Side-chain swaps in an antibody against a thioesterase-like protein

The target is a fluoroacetyl-CoA-specific thioesterase-like domain-containing protein from a Chloroflexota bacterium. The site spans several beta strands and a neighboring helix. All structures and binding effects here are computed, and none has been tested by experiment.

Target sequence: MKPITAGQSGRFEHLVEASHSASNFGNAGVEVLATPVLCHWFETTAVIAIRDQLEAGEATVGTRLTIEHLKATPIGMRVTVEARVDAVDGRRVSLRIEARDEKETIARGTHERVVVQLDRFLDGVRAKRGLKPA

Starting antibody Fv: VH: EVQLVESGGGLVQPGGSLRLSCAASGFTFSYDVMNWVRQAPGKGLEWVGQIYVKEPSYTTHYAESVKGRFTISRDDSKNSLYLQMNSLKTEDTAVYYCARYSLKNAGMDYWGQGTTVTVSS VL: DIVMTQTPLSLSVTPGQPASISCKSSQSLEGVFGKNYLNWVLQKPGQSPQRLIYEATKRDSGVPDRFSGSGSGTDFTLKISRVEAEDVGVYYCMQSRGPYTFGQGTKLEIK

A model of the two together, with the target as the first chain:
Amino acid sequence: MKPITAGQSGRFEHLVEASHSASNFGNAGVEVLATPVLCHWFETTAVIAIRDQLEAGEATVGTRLTIEHLKATPIGMRVTVEARVDAVDGRRVSLRIEARDEKETIARGTHERVVVQLDRFLDGVRAKRGLKPA
Amino acid sequence: EVQLVESGGGLVQPGGSLRLSCAASGFTFSYDVMNWVRQAPGKGLEWVGQIYVKEPSYTTHYAESVKGRFTISRDDSKNSLYLQMNSLKTEDTAVYYCARYSLKNAGMDYWGQGTTVTVSS
Amino acid sequence: DIVMTQTPLSLSVTPGQPASISCKSSQSLEGVFGKNYLNWVLQKPGQSPQRLIYEATKRDSGVPDRFSGSGSGTDFTLKISRVEAEDVGVYYCMQSRGPYTFGQGTKLEIK
């Protein structure tokens, strides 16, 4: 992997659509941006922040995600998520992530990702079922 | 080195159609939000629209002046961005630029050379 | 849409003298981690636009340090400490909070 440095960041903007509503995640009638969707966006944005430093055959995998969902956002509003590298310890990358809708900060959290060799990682996963490496 | 090369400009009558292309190289095209920006002769820059990445769904947004007439698409397997322009008006006469929007530092960091569209009788 | 207003629209400067361009937005451009989603773009005569400043204050790679950006919220400024002949062109501010909009442009000329 190329060096990953503290302060590296990524950003992604989302339009909140009906499919992102909490009502689609087992919370009937709650027509606002769902927390699970924000979690997905947090992880995607963390990937954006560090993917340019990955070399051929490398990937990252998430190991921890925390989110504090502070404010509700209606369908039709835009949300910006930004992730910033906070620390690097070997292949372990720690990030802080925040989200803001058009009016206010709506969520904060932390995320940890580990840089892996994808083939070796997948071989280990296949081994759990007794499958041989490819 | 990042390169963006527009093509497909030309002369067209009001009410006509044109399709612009932008060929990208030197970066992972599928990672970046792409934009069209235009500049009428002797005028400033005007954002036309954008197209997001595949995940979750190549979402597009347009300036009000072109909404319903212009369609942005992309083909990530060909590293190509497109602008389909229908129902063209004389006020659509401009140089059209494609521009890469950097998700790392939130701005249009690379611009093409532009292709000229002239809409006149 | 966020309206971007630049002043002045035209500026004539003696070489070696400073120049200052103001940009105001109709809504705050402050975002996540206190970043301001404001860019400065230069279009030299006969050329495509090129970005100079991102996040209101950060110079893009290869941009001389005589260019500096400042401001926050709704009020932003681009300063050139000593104008040189190659600085001629039209300067635009652009908000990148989305959907993206540009100021009217400021034409910089040498006296």

Binder residues carry H: for heavy chain or L: for light chain, and target residues have no prefix. Numbering is sequential along each chain.

At the start, H:Leu103 pairs backbone to backbone with Arg11, CDR-H2 covers Phe12 and Glu13, and CDR-L1 lies across the strands around Glu82. Each design modifies the best one so far, the incumbent, and is compared with it.

Put simply, H:Y31H/H:P56N is predicted to make the binder stick more tightly. H:His31 keeps the tyrosine's packing and backbone hydrogen bond with Arg51 and adds a hydrogen bond to Asp52. H:Asn56 rests on Phe12, where proline made no steady contact. H:Glu55 also gains a salt bridge to Arg51, though H:Tyr52 loses a hydrogen bond to Glu13. Either swap could be responsible, and both carry forward.

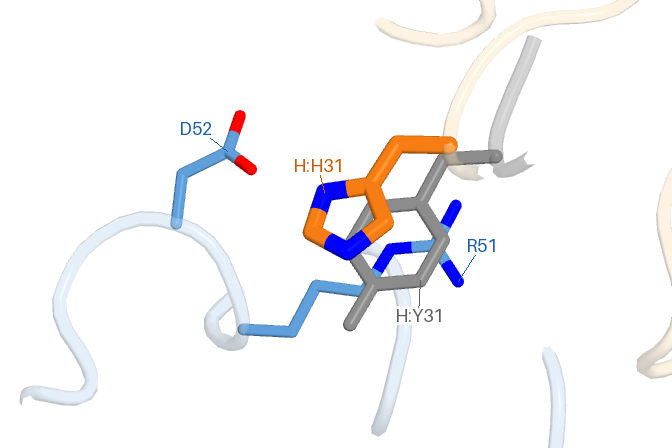
H:Y31H beside Arg51 and Asp52, with the old side chain gray, the new one orange and target residues blue. Here and below, any dashes link polar atoms that lie close in one sampled model; the description keeps to bonds found in a majority of the models.

Next comes L:G31L, and predicted affinity is maintained. Leucine packs against Arg100, which glycine only grazed, and neighboring binder residues add contacts with Glu98 and Ala99. The extra contact brings no clear benefit, so the incumbent stays.

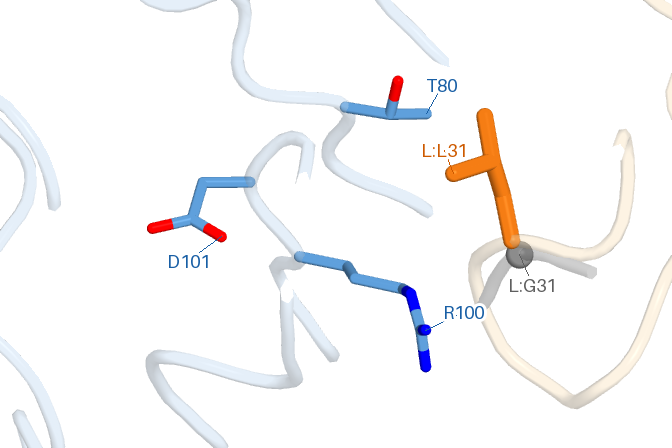
L:G31L with Thr80, Arg100 and Asp101.

H:K104L/L:Y37F gives what is expected to be a far poorer binder. The incumbent's H:Lys104 forms a salt bridge with Asp52, and L:Tyr37 lies against Arg11 and Thr80. The variant cannot be placed reliably on the target. Leucine's inability to pair with Asp52 is a plausible cause, but the tyrosine hydroxyl goes at the same time. Neither swap is kept.

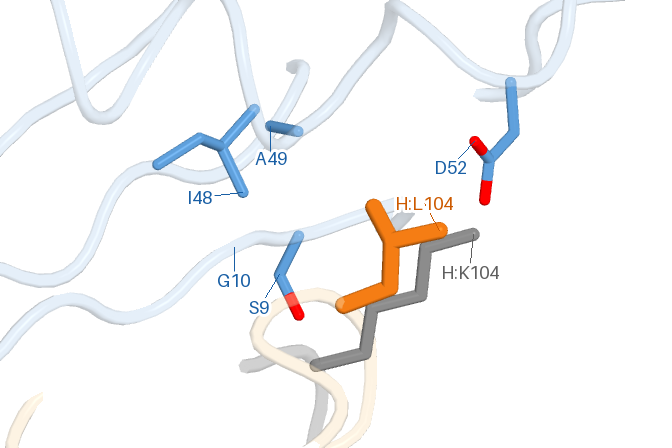
H:K104L with Ser9, Ile48 and Asp52.

For H:Y52H/L:E55T, the computed effect on binding is neutral. H:Tyr52 covers Phe12 and Glu13 and hydrogen-bonds to the Glu13 backbone, whereas the smaller histidine only brushes them. Neither residue at L:55 steadily reaches the target. The tyrosine's contacts appear dispensable here, and the incumbent stands.

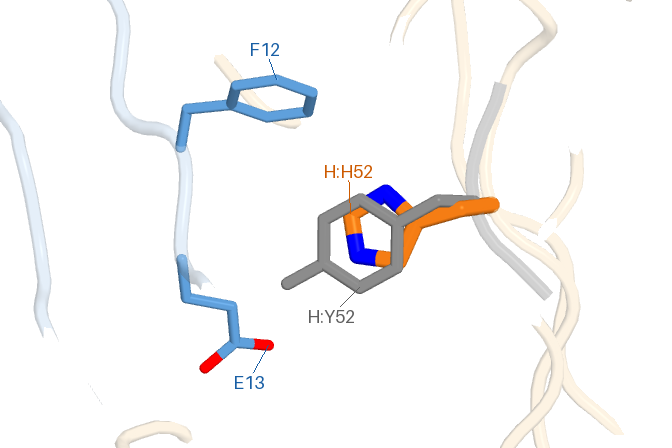
H:Y52H with Phe12 and Glu13.

Once H:H31K/L:F33T is introduced, the modeled interaction weakens sharply, and no dependable binding arrangement emerges. The incumbent's H:His31 engages Arg51 and Asp52, while L:Phe33 spreads over Glu82, Arg84, Arg96, Ile97 and Glu98. Threonine is probably too small to cover that surface, although the lysine may share the blame. Both are dropped.

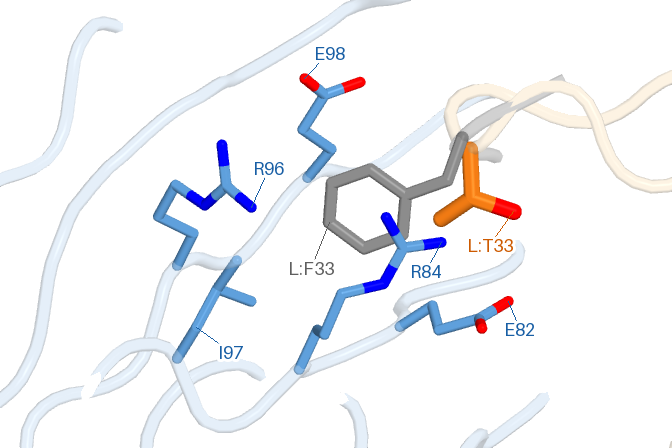
L:F33T laid onto the earlier design's pose, with Glu82, Arg84, Arg96 and Glu98.

H:N56D/L:S96V is predicted to leave the binder sticking much as before. Aspartate keeps asparagine's contact with Phe12 and adds packing and a hydrogen bond with His14. L:Ser96 only skimmed Glu13, while valine bonds through its backbone to Arg11. H:Lys104 stops packing against Asp52, perhaps offsetting these gains. The incumbent remains.

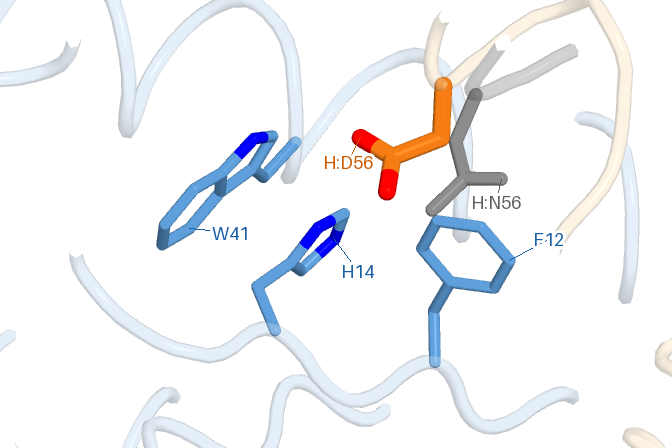
H:N56D with Phe12, His14 and Trp41.

With H:H31Y/H:N56P/H:K104S/L:K35S, predicted affinity holds about level. The reversions give up the histidine's bond to Asp52 and the asparagine's contact with Phe12. The short serines lose the lysines' salt bridges, from H:104 to Asp52 and from L:35 to Glu82. H:His61 gains a hydrogen bond to Arg78, but the contacts do not explain why so many losses are tolerated. Nothing carries forward.

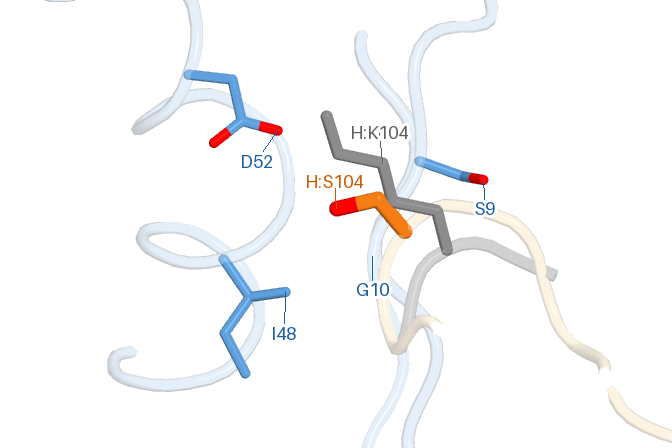
H:K104S with Ser9, Gly10, Ile48 and Asp52.

H:Y52W/H:K104R yields what is expected to be a better binder. Tryptophan still covers Phe12 and Glu13, without the tyrosine's bond to the Glu13 backbone. Arginine retains the Asp52 salt bridge and makes a backbone hydrogen bond to Ser9, while H:Glu55 settles against Thr44. The broader ring or arginine's more widely spread charge may fit better. The pair enters the incumbent together.

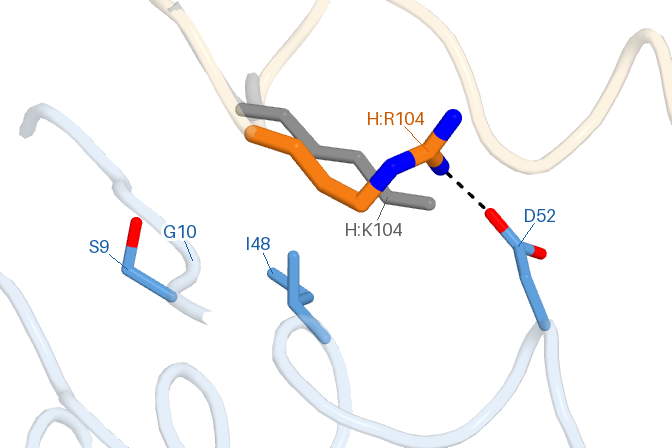
H:K104R with Ser9, Gly10, Ile48 and Asp52.

For H:D32Y/L:V32F/L:R97Y/L:G98R, the computed call is favorable. L:Phe32 keeps valine's contacts with Thr80, Glu82 and Glu98, extends to Val81 and Arg100, and bonds through its backbone to Glu82. L:Tyr97 trades arginine's bond to the Glu102 backbone for packing and a backbone hydrogen bond with Arg11. H:32 and L:98 make no steady contact before or after. Flat rings lie well against long side chains, which may explain the gain, but no swap is isolated. All four are kept.

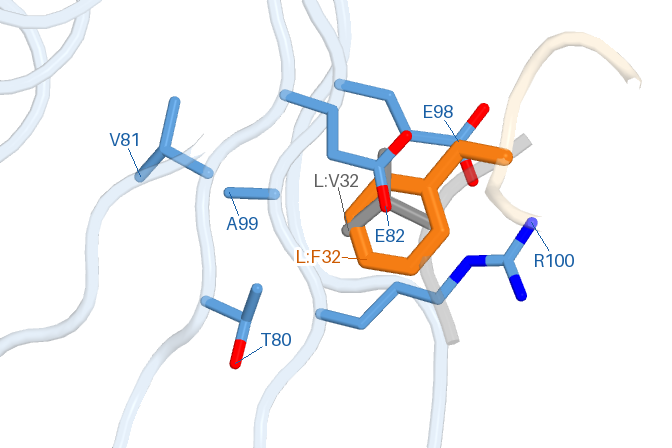
L:V32F with Thr80, Glu82, Glu98 and Arg100.

Once L:F33P is introduced, the modeled interaction weakens. The ring's broad packing around Glu82, Arg84, Arg96 and Glu98 gives way to a backbone hydrogen bond with Arg84. L:Phe32 also reaches Arg84 but leaves Thr80, Val81 and Arg100. This lone swap suggests that L:Phe33 both covers the strands and positions its neighbor, and the incumbent keeps it.

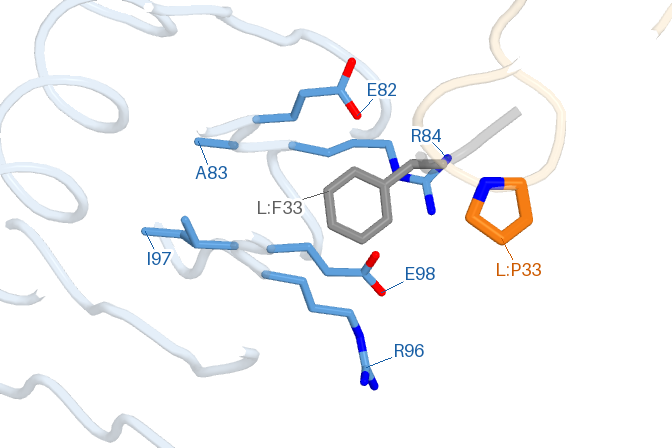
L:F33P with Glu82, Arg84, Arg96 and Glu98.

In short, H:N56W/L:K35N is predicted to make the binder stick far less tightly. Tryptophan stays on Phe12 and reaches Thr44 and Ile48, but loses asparagine's bond to the Glu13 backbone. Its loop neighbors lose contacts with Phe12 and Glu13. L:Asn35 preserves the lysine's bond to Ser9, so crowding at H:56 seems the likelier cause. Both swaps are discarded.

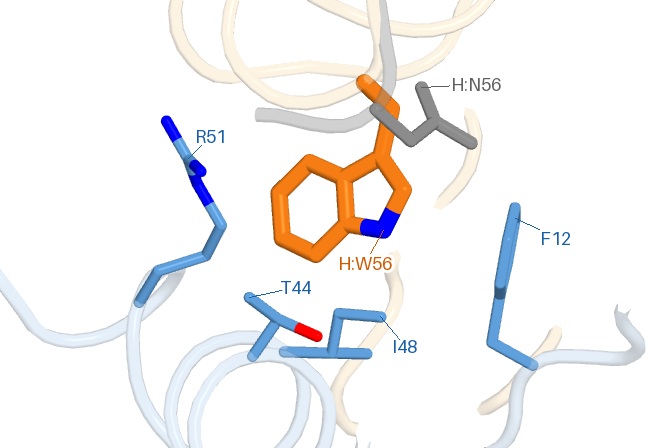
H:N56W with Phe12, Thr44, Ile48 and Arg51, the old binder laid onto the new pose.

Next comes L:Y37I, and predicted affinity improves. Tyrosine lay against Arg11 and Glu82 and hydrogen-bonded to the latter, whereas isoleucine hardly reaches Arg11. Although L:Phe32 and L:Phe33 shed some contacts, L:Lys35 regains its Glu82 salt bridge and H:Ala106 returns to Arg11. The smaller side chain may leave its neighbors room to settle. This design becomes the incumbent.

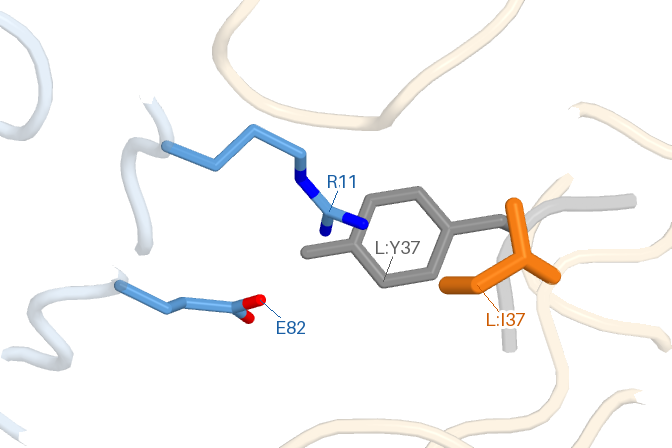
L:Y37I with Arg11 and Glu82.

H:S57D gives a binder expected to be on par with the incumbent. Serine has no steady contact, and aspartate brings a negative charge near the similarly charged Glu17. Any repulsion appears to cost little, but the swap is not adopted.

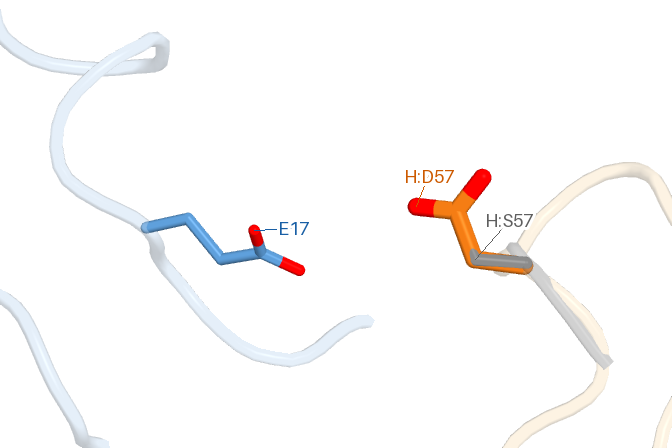
H:S57D with Glu17.

For H:N56A/H:R104Q, the computed effect is favorable. Alanine still touches Phe12 but gives up the bond to the Glu13 backbone. Glutamine loses arginine's salt bridge while staying against Asp52 and keeping the backbone bond to Ser9. It adds hydrogen bonds to Gln53 and the backbones of Ile48 and Ala49. Elsewhere, some packing on Phe12 is lost, while H:His31 and H:Glu55 regain their bonds to the helix. An amide, able to donate and accept hydrogen bonds, may suit this helix, though alanine could contribute too. Both are kept.

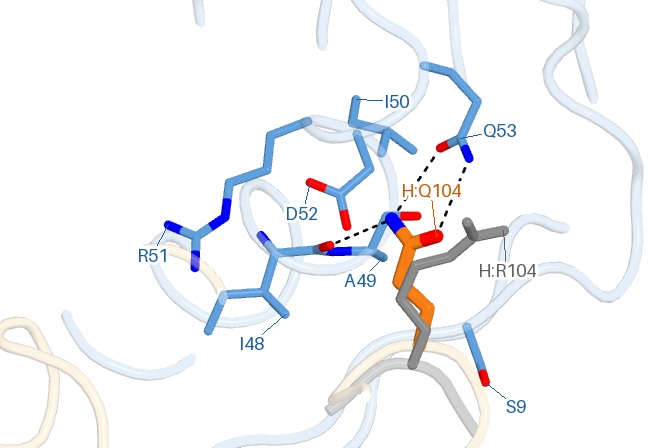
H:R104Q with Ser9, Ile48, Ala49, Asp52 and Gln53.

That design is the best overall, with far better predicted binding than the start and a confidently modeled interface. It carries H:Y31H/H:D32Y/H:Y52W/H:P56A/H:K104Q and L:V32F/L:Y37I/L:R97Y/L:G98R.

Final sequence: VH: EVQLVESGGGLVQPGGSLRLSCAASGFTFSHYVMNWVRQAPGKGLEWVGQIWVKEASYTTHYAESVKGRFTISRDDSKNSLYLQMNSLKTEDTAVYYCARYSLQNAGMDYWGQGTTVTVSS VL: DIVMTQTPLSLSVTPGQPASISCKSSQSLEGFFGKNILNWVLQKPGQSPQRLIYEATKRDSGVPDRFSGSGSGTDFTLKISRVEAEDVGVYYCMQSYRPYTFGQGTKLEIK

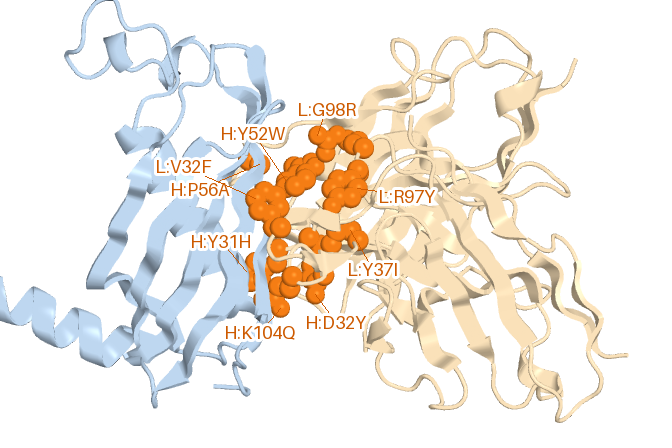
The final complex, with the target pale blue, the binder pale orange and side chains that differ from the start as orange spheres.

The predictions favor aromatic coverage of the strands around Glu82 and Glu98 by L:Phe32 and especially L:Phe33. Beside them, L:Lys35 pairs with Glu82, and L:37 does better as isoleucine than as tyrosine. H:Leu103 holds the Arg11 backbone, while H:Trp52 and a compact residue at H:56 cover Phe12. Along the helix, the favored partners are polar: H:His31 for Asp52, H:Glu55 for Arg51, and a hydrogen-bonding side chain at H:104, which need not be charged.

The predictions argue against removing the ring at L:33 and, less certainly, against leucine at H:104 or a bulky ring at H:56. Of these preferences, only those at L:33 and L:37 rest on swaps made alone, and the others are inferred from combined swaps and modeled contacts.